A nanobody against Moraxella phosphohistidine phosphatase SixA

The nanobody covered a mostly helical face of the phosphohistidine phosphatase SixA from Moraxella, where exposed hydrophobic side chains lay beside a polar, charged patch and a short strand. All structures and effects described here came from prediction rather than measurement, and real binding may differ.

Target sequence: MKVIFVRHGKAAPYCEDDAGRDLTNFGRLQAQQTAEYLTEHYQLDLIIASPYNRADQTAKILLSQALALGQNPSFLSLSSITPDDDPVIAIDDLEYAVRTKLGEDLTGKCVAVVCHMPIVASIVAKLENLSPASFELAEARVLQMSVLAQGLATTQDTFIPDQPQ

Starting nanobody: QVQLQESGGGLVQAGGSLRLSCAASGSISNILLMGWYRQAPGKEREFVATIFDSGFLYYADSVKGRFTISRDNAKNTVYLQMNSLKPEDTAVYYCAVVLREGSGVSTLNAYWGQGTQVTVSS

Structure prediction before any mutation:
């Protein structure tokens, strides 16, 4: 299967309601660029997103684009992939969600996971058994793996949309 | 199970306005989004505007500031107000409704209208 990790687009400045920070207009354009790239190259079966507004909105832009092209991915909110969550627990919860939704045979399946720095870099690093590498805003990394577990993944593709100054 | 009735298409001069409507009927619960898509001859269907159950509005960059999506929840109806129309807006406009089904991990069911023609003359 392929698992595509996406960092959310540019969001409003820090405030006390961190989870409620929305995408900026630029962040929406970034999310659209990433969504166009991903849906042109891959057929999505499942979209998983953090419930934080910026990740949820990035994922909803991806869903809107997928629907335009006749893809019909399922959509799941997962609360264990927020910025400071434990990446080991996140991997377990992602594995459970993917297996529960898409079944035991994951051949040819494609899942998008929309979340945050730093957790997204930590998850990818553990799946590849490599050192963490930062994600740019709305960057997508396409991993190939037979199973959602540590040390079994390899990056196959990367897309980085336009970045702010 | 879900039926979509689109209306409001037609022929209009550039700079003009049209208002599209789409009424959803049947077994409707747990709406995730309602939206408008369009397809010009020889092109892929493209996103125009969506309104999510959360109130999140998202517009294609090409229509932002000219088009307004809104809904009437009591009637399960979505509207697209199209102002300052351009010849490049000429397309068949499709209504879409996406429902959440199932517990825990949501299954999404997409329903599409038959389409309504919008033609903008230069």
């Amino acid at each position: 299967m392929k698992v595509i990790f996406v960092r959310h687009g540019k969001a409003a400045p820090y405030c006390e309601d961190d989870a409620g920070r929305d995408l900026t207009n630029f962040g929406r354009l970034q999310a659209q660029q990433t969504a166009e790239y991903l849906t042109e190259h891959y057929q999505l079966d499942l979209i998983i997103a953090s419930p934080y507004n910026r990740a949820d909105q990035t994922a909803k832009i991806l869903l809107s684009q997928a629907l335009a092209l006749g893809q019909n991915p399922s959509f799941l909110s997962l609360s264990s992939i927020t910025p400071d969550d434990d990446p080991v627990i996140a991997i377990d919860d992602l594995e459970y969600a993917v297996r529960t939704k898409l079944g035991e045979d994951l051949t040819g399946k494609c899942v998008a996971v929309v979340c945050h720095m730093p957790i997204v870099a930590s998850i990818v690093a553990k799946l590849e058994n490599l050192s963490p590498a930062s994600f740019e805003l709305a960057e997508a990394r396409v991993l190939q793996m037979s199973v959602l577990a540590q040390g079994l993944a390899t990056t196959q593709d990367t897309f980085i949309p336009d970045q702010p100054q | 199970q879900v039926q979509l009735q689109e209306s409001g298409g037609g022929l209009v001069q550039a700079g003009g306005s049209l208002r599209l409507s789409c009424a959803a009927s049947g077994s409707i619960s747990n709406i995730l989004l309602m939206g408008w898509y369009r397809q010009a001859p020889g092109k892929e269907r493209e996103f125009v505007a969506t309104i999510f159950d959360s109130g999140f509005l998202y517009y294609a960059d090409s229509v932002k500031g000219r088009f307004t999506i809104s809904r009437d929840n009591a009637k399960n109806t979505v509207y697209l107000q199209m102002n300052s129309l351009k010849p490049e807006d000429t397309a068949v406009y499709y209504c879409a409704v996406v429902l959440r089904e199932g517990s825990g991990v949501s299954t999404l069911n997409a329903y599409w209208g038959q389409g309504t023609q919008v033609t903008v003359s230069s």

Numbering runs sequentially along each chain and follows no antibody scheme. Each mutant was made from, and compared with, the best design so far, called the template.

The first mutant combined Leu33→Val in CDR1 with Leu57→Pro in CDR2. Leu33 had grazed target Leu63 and Leu67, and the backbone of Leu57 had hydrogen-bonded to target Arg28. There was reason to expect much weaker binding from the pair. No reliable binding mode emerged. Proline may have distorted the bonded backbone, or valine may have been too short, but their effects were not separated.

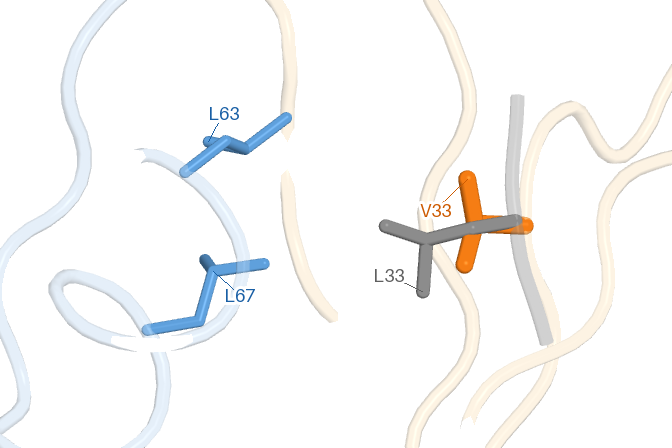
Leu33→Val overlaid on the template's pose near target Leu63 and Leu67, with the old side chain gray, the new one orange and target residues blue. These views use one predicted model apiece and draw its polar contacts as dashes; a bond that most other predictions lack is treated as absent in the text.

Val105→Ser changed a CDR3 residue that had rested against target Leu76 and Lys101. Predicted affinity stayed about level with the template's, and the mutation was not kept. The serine only brushed Lys101, but neighbouring binder Ser106 gained contact with Leu76 and hydrogen bonds to Lys101 and the backbone of target Phe75, perhaps offsetting the loss.

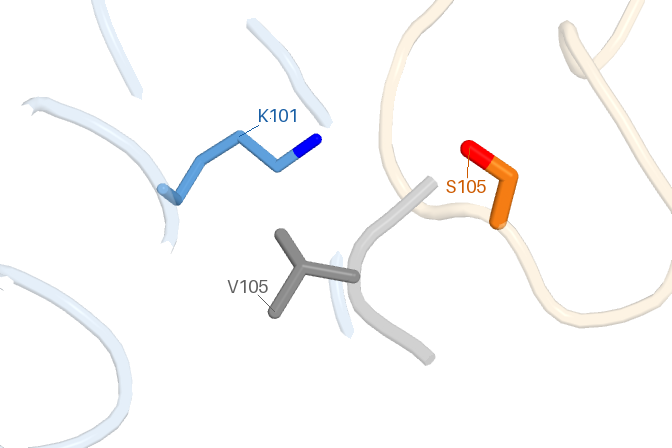
Val105→Ser beside target Lys101, with the template overlaid on the mutant's pose.

Ser54→Asp replaced a CDR2 serine just within reach of target Lys60. It left the modelled hold on the target much tighter, and this mutant became the template. The aspartate formed a salt bridge with Lys60, which apparently outweighed the nearby negative charge of target Asp56. Elsewhere, binder Leu33 settled against target Leu63, while framework Asp61 and Lys64 lost their contacts with target Leu29 and Asn25, respectively.

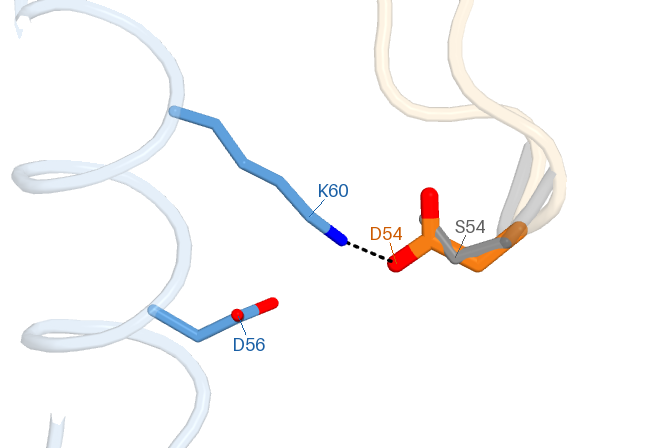
Ser54→Asp with target Asp56 and Lys60.

Ser106→Asn altered a CDR3 residue in light contact with target Ser74, Phe75 and Lys101. The mutant was predicted to stick about as well as the template, which was retained. Asparagine made the same glancing contacts, suggesting that its amide found no new partner.

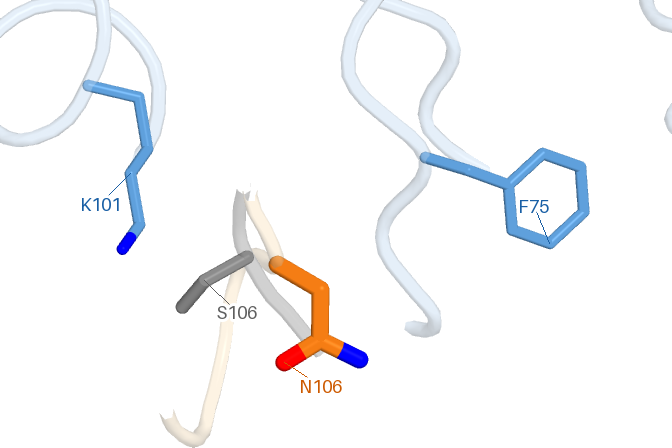
Ser106→Asn with target Phe75 and Lys101.

Phe52→Leu in CDR2 came with Ala110→Ser in CDR3. The ring had lain against target Lys60, and the alanine had skimmed target Leu67 and Asn72. Binding was expected to be far weaker, and the mutant could not be placed with confidence. Losing a flat surface against the lysine's hydrocarbon stem was a plausible cause, although the serine may have contributed.

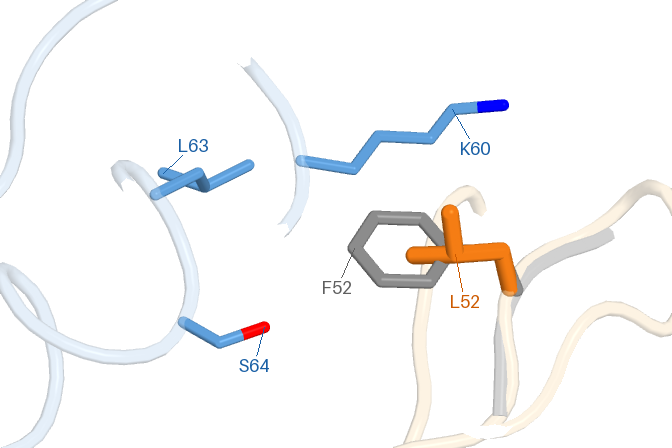
Phe52→Leu overlaid on the template's pose, with target Lys60, Leu63 and Ser64.

Tyr58→Glu replaced a CDR2 tyrosine that had hydrogen-bonded to target Gln32 and Gln65 and leaned on Gln32, Ile61 and Ser64. Computed affinity sank far below the template's. Glutamate kept only the Ile61 contact, and binder Leu33 lost its packing with target Leu67. A carboxylate beside hydrophobic Ile61 may have been costly, since it would shed water without gaining a partner.

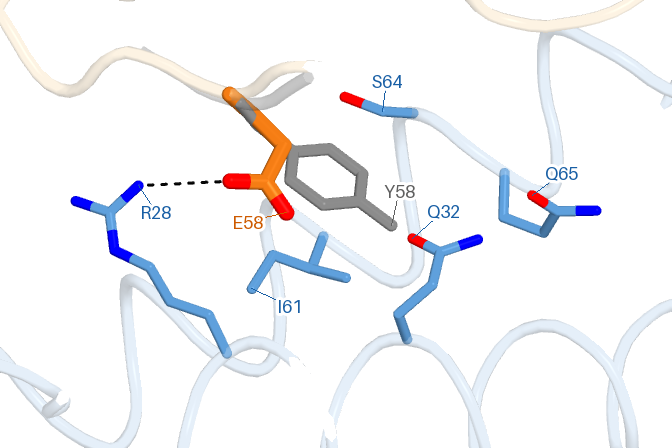
Tyr58→Glu among target Arg28, Gln32, Ile61, Ser64 and Gln65.

Val105→Ser was tried again, now in the Asp54 template, where the valine touched target Leu76. It left the predicted hold about as it was and was not kept. The serine had no lasting contact, and binder Leu108 came away from target Ser74. Binder Ser106 took up Leu76 and framework Glu44 met target Leu69, again suggesting an even trade.

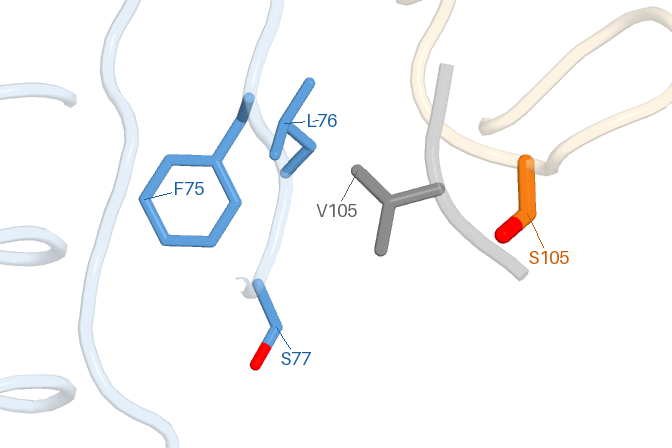
Val105→Ser with target Phe75, Leu76 and Ser77.

Asp54→Trp exchanged the CDR2 residue that paired with target Lys60, close to target Asp56. This binder was predicted to stick far worse than the template, and it had no dependable docked position. Tryptophan could not form the salt bridge, and its bulk probably suited this charged patch poorly.

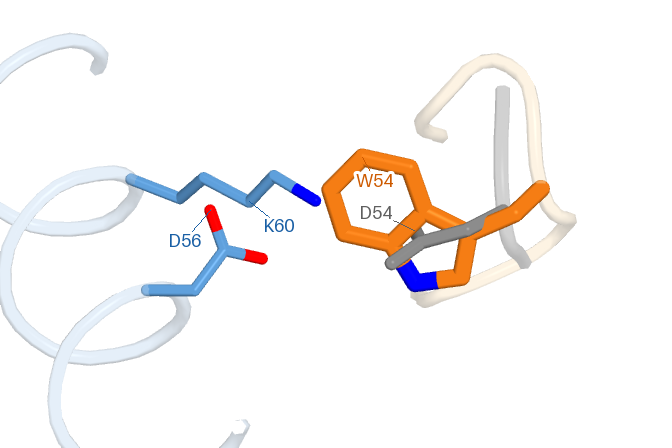
Asp54→Trp overlaid on the template's pose, with target Asp56 and Lys60.

Tyr58→Ala removed the CDR2 ring that contacted target Gln32, Ile61, Ser64 and Gln65. There was reason to expect stronger binding, and the mutant became the template. Alanine only grazed target Arg28, Ile61 and Ser64, so the contacts did not explain the gain. The tyrosine was apparently dispensable, which suggested that glutamate's penalty had come from its own chemistry more than from the missing ring.

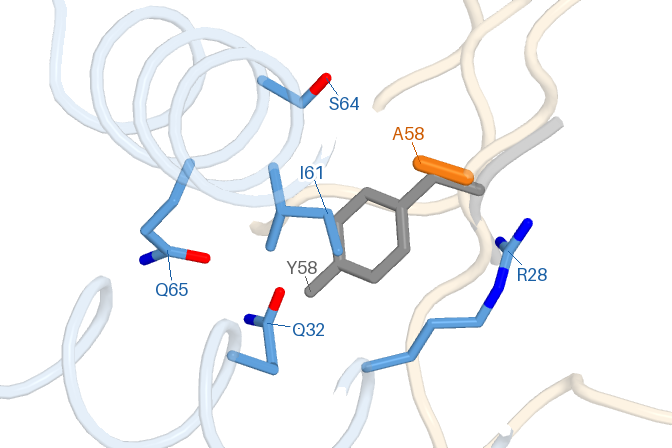
Tyr58→Ala among target Arg28, Gln32, Ile61, Ser64 and Gln65.

Leu32→Met in CDR1 was paired with Phe56→Leu in CDR2. Leu32 had lightly touched target Leu63 and Phe75, while Phe56 had nestled among target Arg28, Gln57, Lys60 and Ile61. Predicted affinity fell far below the template's, with no convincing complex. Leucine may have filled the ring's site poorly, but this mutant alone could not assign the blame.

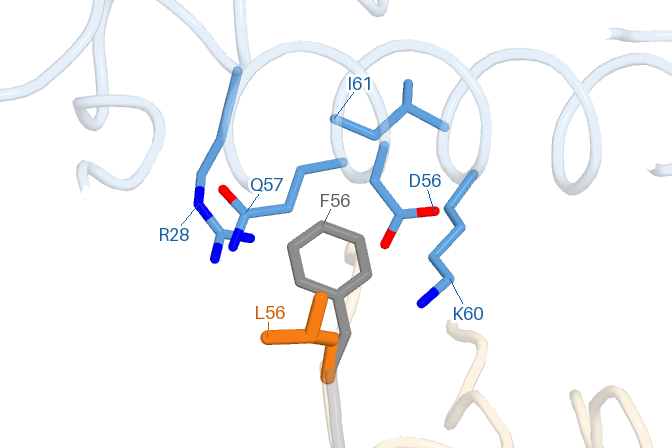
Phe56→Leu overlaid on the template's pose, with target Arg28, Asp56, Gln57, Lys60 and Ile61.

Leu33→Phe enlarged a CDR1 side chain seated on target Leu63 and Leu67. It left the modelled hold much looser, and the binder's placement became uncertain. Both residues being hydrophobic, the likely problem was shape: a rigid ring may not have fitted against the helix.

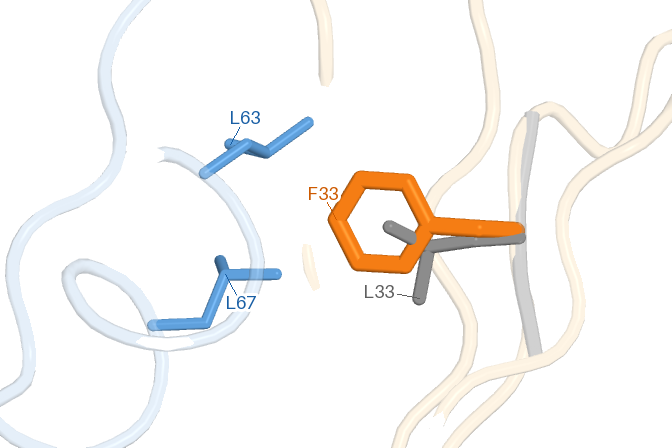
Leu33→Phe overlaid on the template's pose, with target Leu63 and Leu67.

Phe56→Ala, made alone, took the CDR2 ring away from target Arg28, Gln57, Lys60 and Ile61. The mutant was predicted to stick far worse than the template, and no trustworthy pose was found. The ring probably served as an anchor, covering the isoleucine and the nonpolar stems of its neighbours as a methyl group could not.

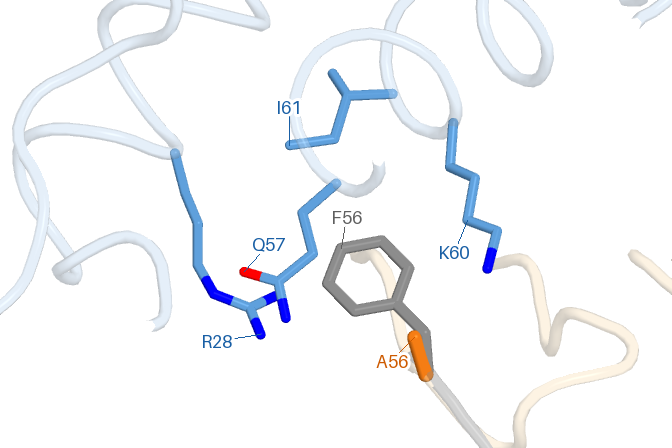
Phe56→Ala overlaid on the template's pose, with target Arg28, Gln57, Lys60 and Ile61.

Asp54→Trp was repeated in the Ala58 template, where the aspartate still bridged to target Lys60. Much weaker binding was again expected, and the complex was again poorly defined. The preference for aspartate thus seemed to hold with either tyrosine or alanine at binder position 58.

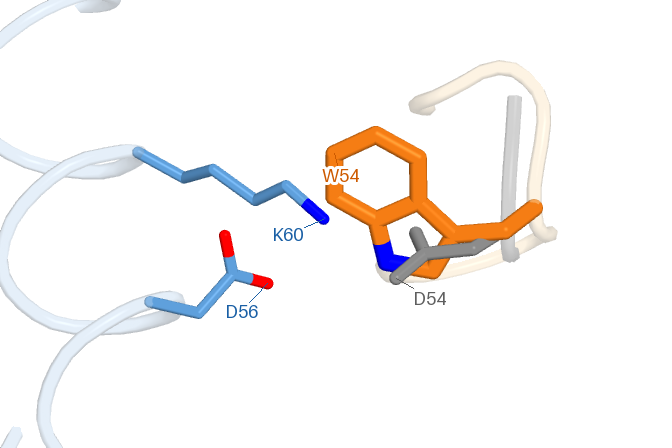
Asp54→Trp near target Asp56 and Lys60, overlaid on the template's pose.

Ile31→Leu in CDR1 and Ser103→Pro in CDR3 changed two residues without persistent target contacts. Predicted affinity rose above the template's, and both mutations were carried forward. Neither new residue engaged the target steadily, so the contacts offered no explanation. Proline may have stiffened CDR3 in a useful shape, but neither mutation was tested alone.

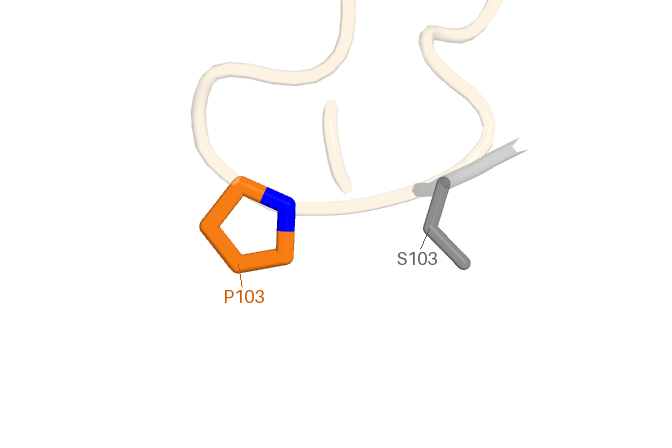
Ser103→Pro, with the template overlaid on the mutant's pose and no target residue near enough to draw.

Ala58→Asn in CDR2 was combined with Ala110→Gly in CDR3. Ala58 had skimmed target Arg28, Ile61 and Ser64, and Ala110 had just reached target Leu67 and Asn72. The pair left the computed hold looser. Asparagine made the same faint contacts as alanine, while glycine kept only Asn72. Binder Leu32 gained target Phe75, but binder Glu44, Lys64 and Ser106 lost the contacts they had in this template with target Leu69, Asn25 and Leu76. An unpartnered amide or a more flexible CDR3 could have been responsible.

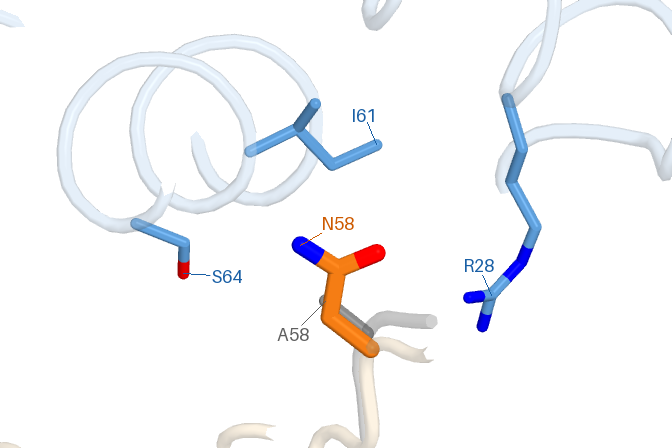
Ala58→Asn with target Arg28, Ile61 and Ser64.

Ile28→Leu altered a CDR1 residue that had no stable contact with the target. The mutant was predicted to stick about as well as the template and was not adopted. Leucine likewise stayed off the interface, which probably explained the result, although binder Leu108 picked up contact with target Phe75.

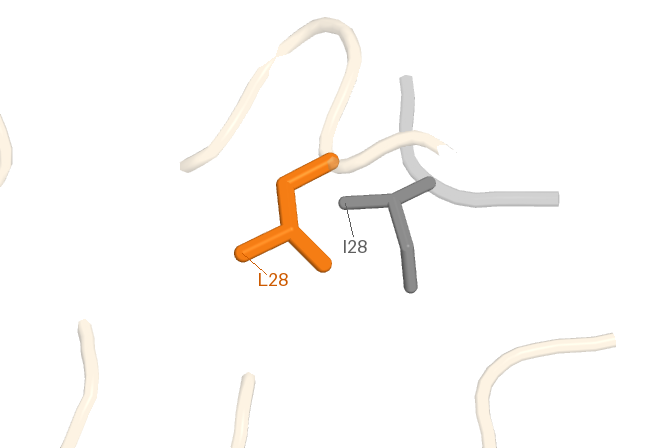
Ile28→Leu, with no target residue near enough to draw.

Leu32→Tyr in CDR1 accompanied Ser106→Lys in CDR3. Leu32 had brushed target Leu63, while Ser106 had shared a backbone hydrogen bond with target Phe75 and sat against target Leu76 and Lys101. There was reason to expect far weaker binding, and the binder found no well-defined position. The new lysine may have been repelled by Lys101, or the tyrosine may have crowded the interface.

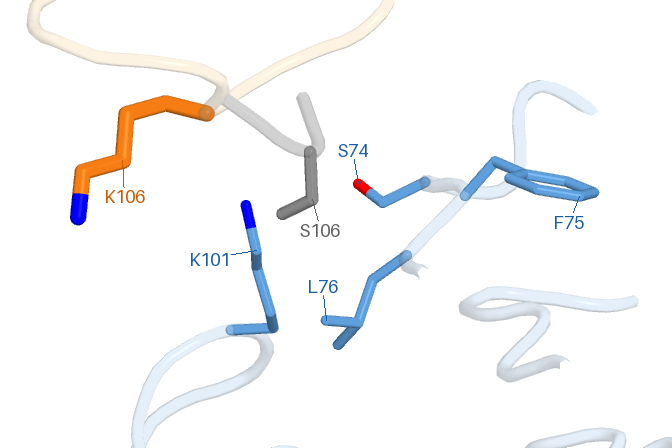
Ser106→Lys overlaid on the template's pose, with target Ser74, Phe75, Leu76 and Lys101.

The best design carried Ile31→Leu, Ser54→Asp, Tyr58→Ala and Ser103→Pro. Its interface was modelled with confidence, and it was predicted to bind far better than the starting nanobody.

Final sequence: QVQLQESGGGLVQAGGSLRLSCAASGSISNLLLMGWYRQAPGKEREFVATIFDDGFLAYADSVKGRFTISRDNAKNTVYLQMNSLKPEDTAVYYCAVVLREGPGVSTLNAYWGQGTQVTVSS

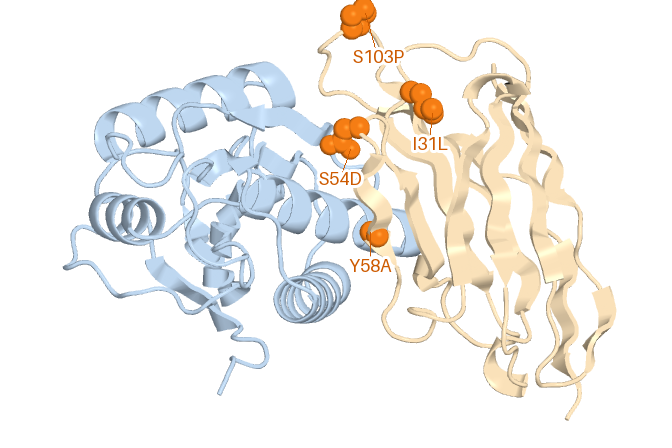
The whole final complex, with the target pale blue, the binder pale orange and the side chains that differ from the start as orange spheres.

Overall, the predictions favored an aspartate at binder position 54 to pair with target Lys60, a phenylalanine at 56 to cover target Arg28, Gln57, Lys60 and Ile61, and a leucine at 33 against target Leu63 and Leu67. At binder position 58 they preferred a small alanine to a tyrosine with more contacts. Support for the binder's Phe52, Leu57, Ser106, Leu31 and Pro103 came from double mutants and was less certain. Binder Tyr37, Val98 and Trp112 also surrounded target Leu67 but were never varied, while Val105 tolerated serine. The predictions argued against tryptophan at 54, a ring at 33, a small residue at 56 and glutamate at 58 and, more tentatively, against proline at 57 or a positive charge at 106 facing target Lys101.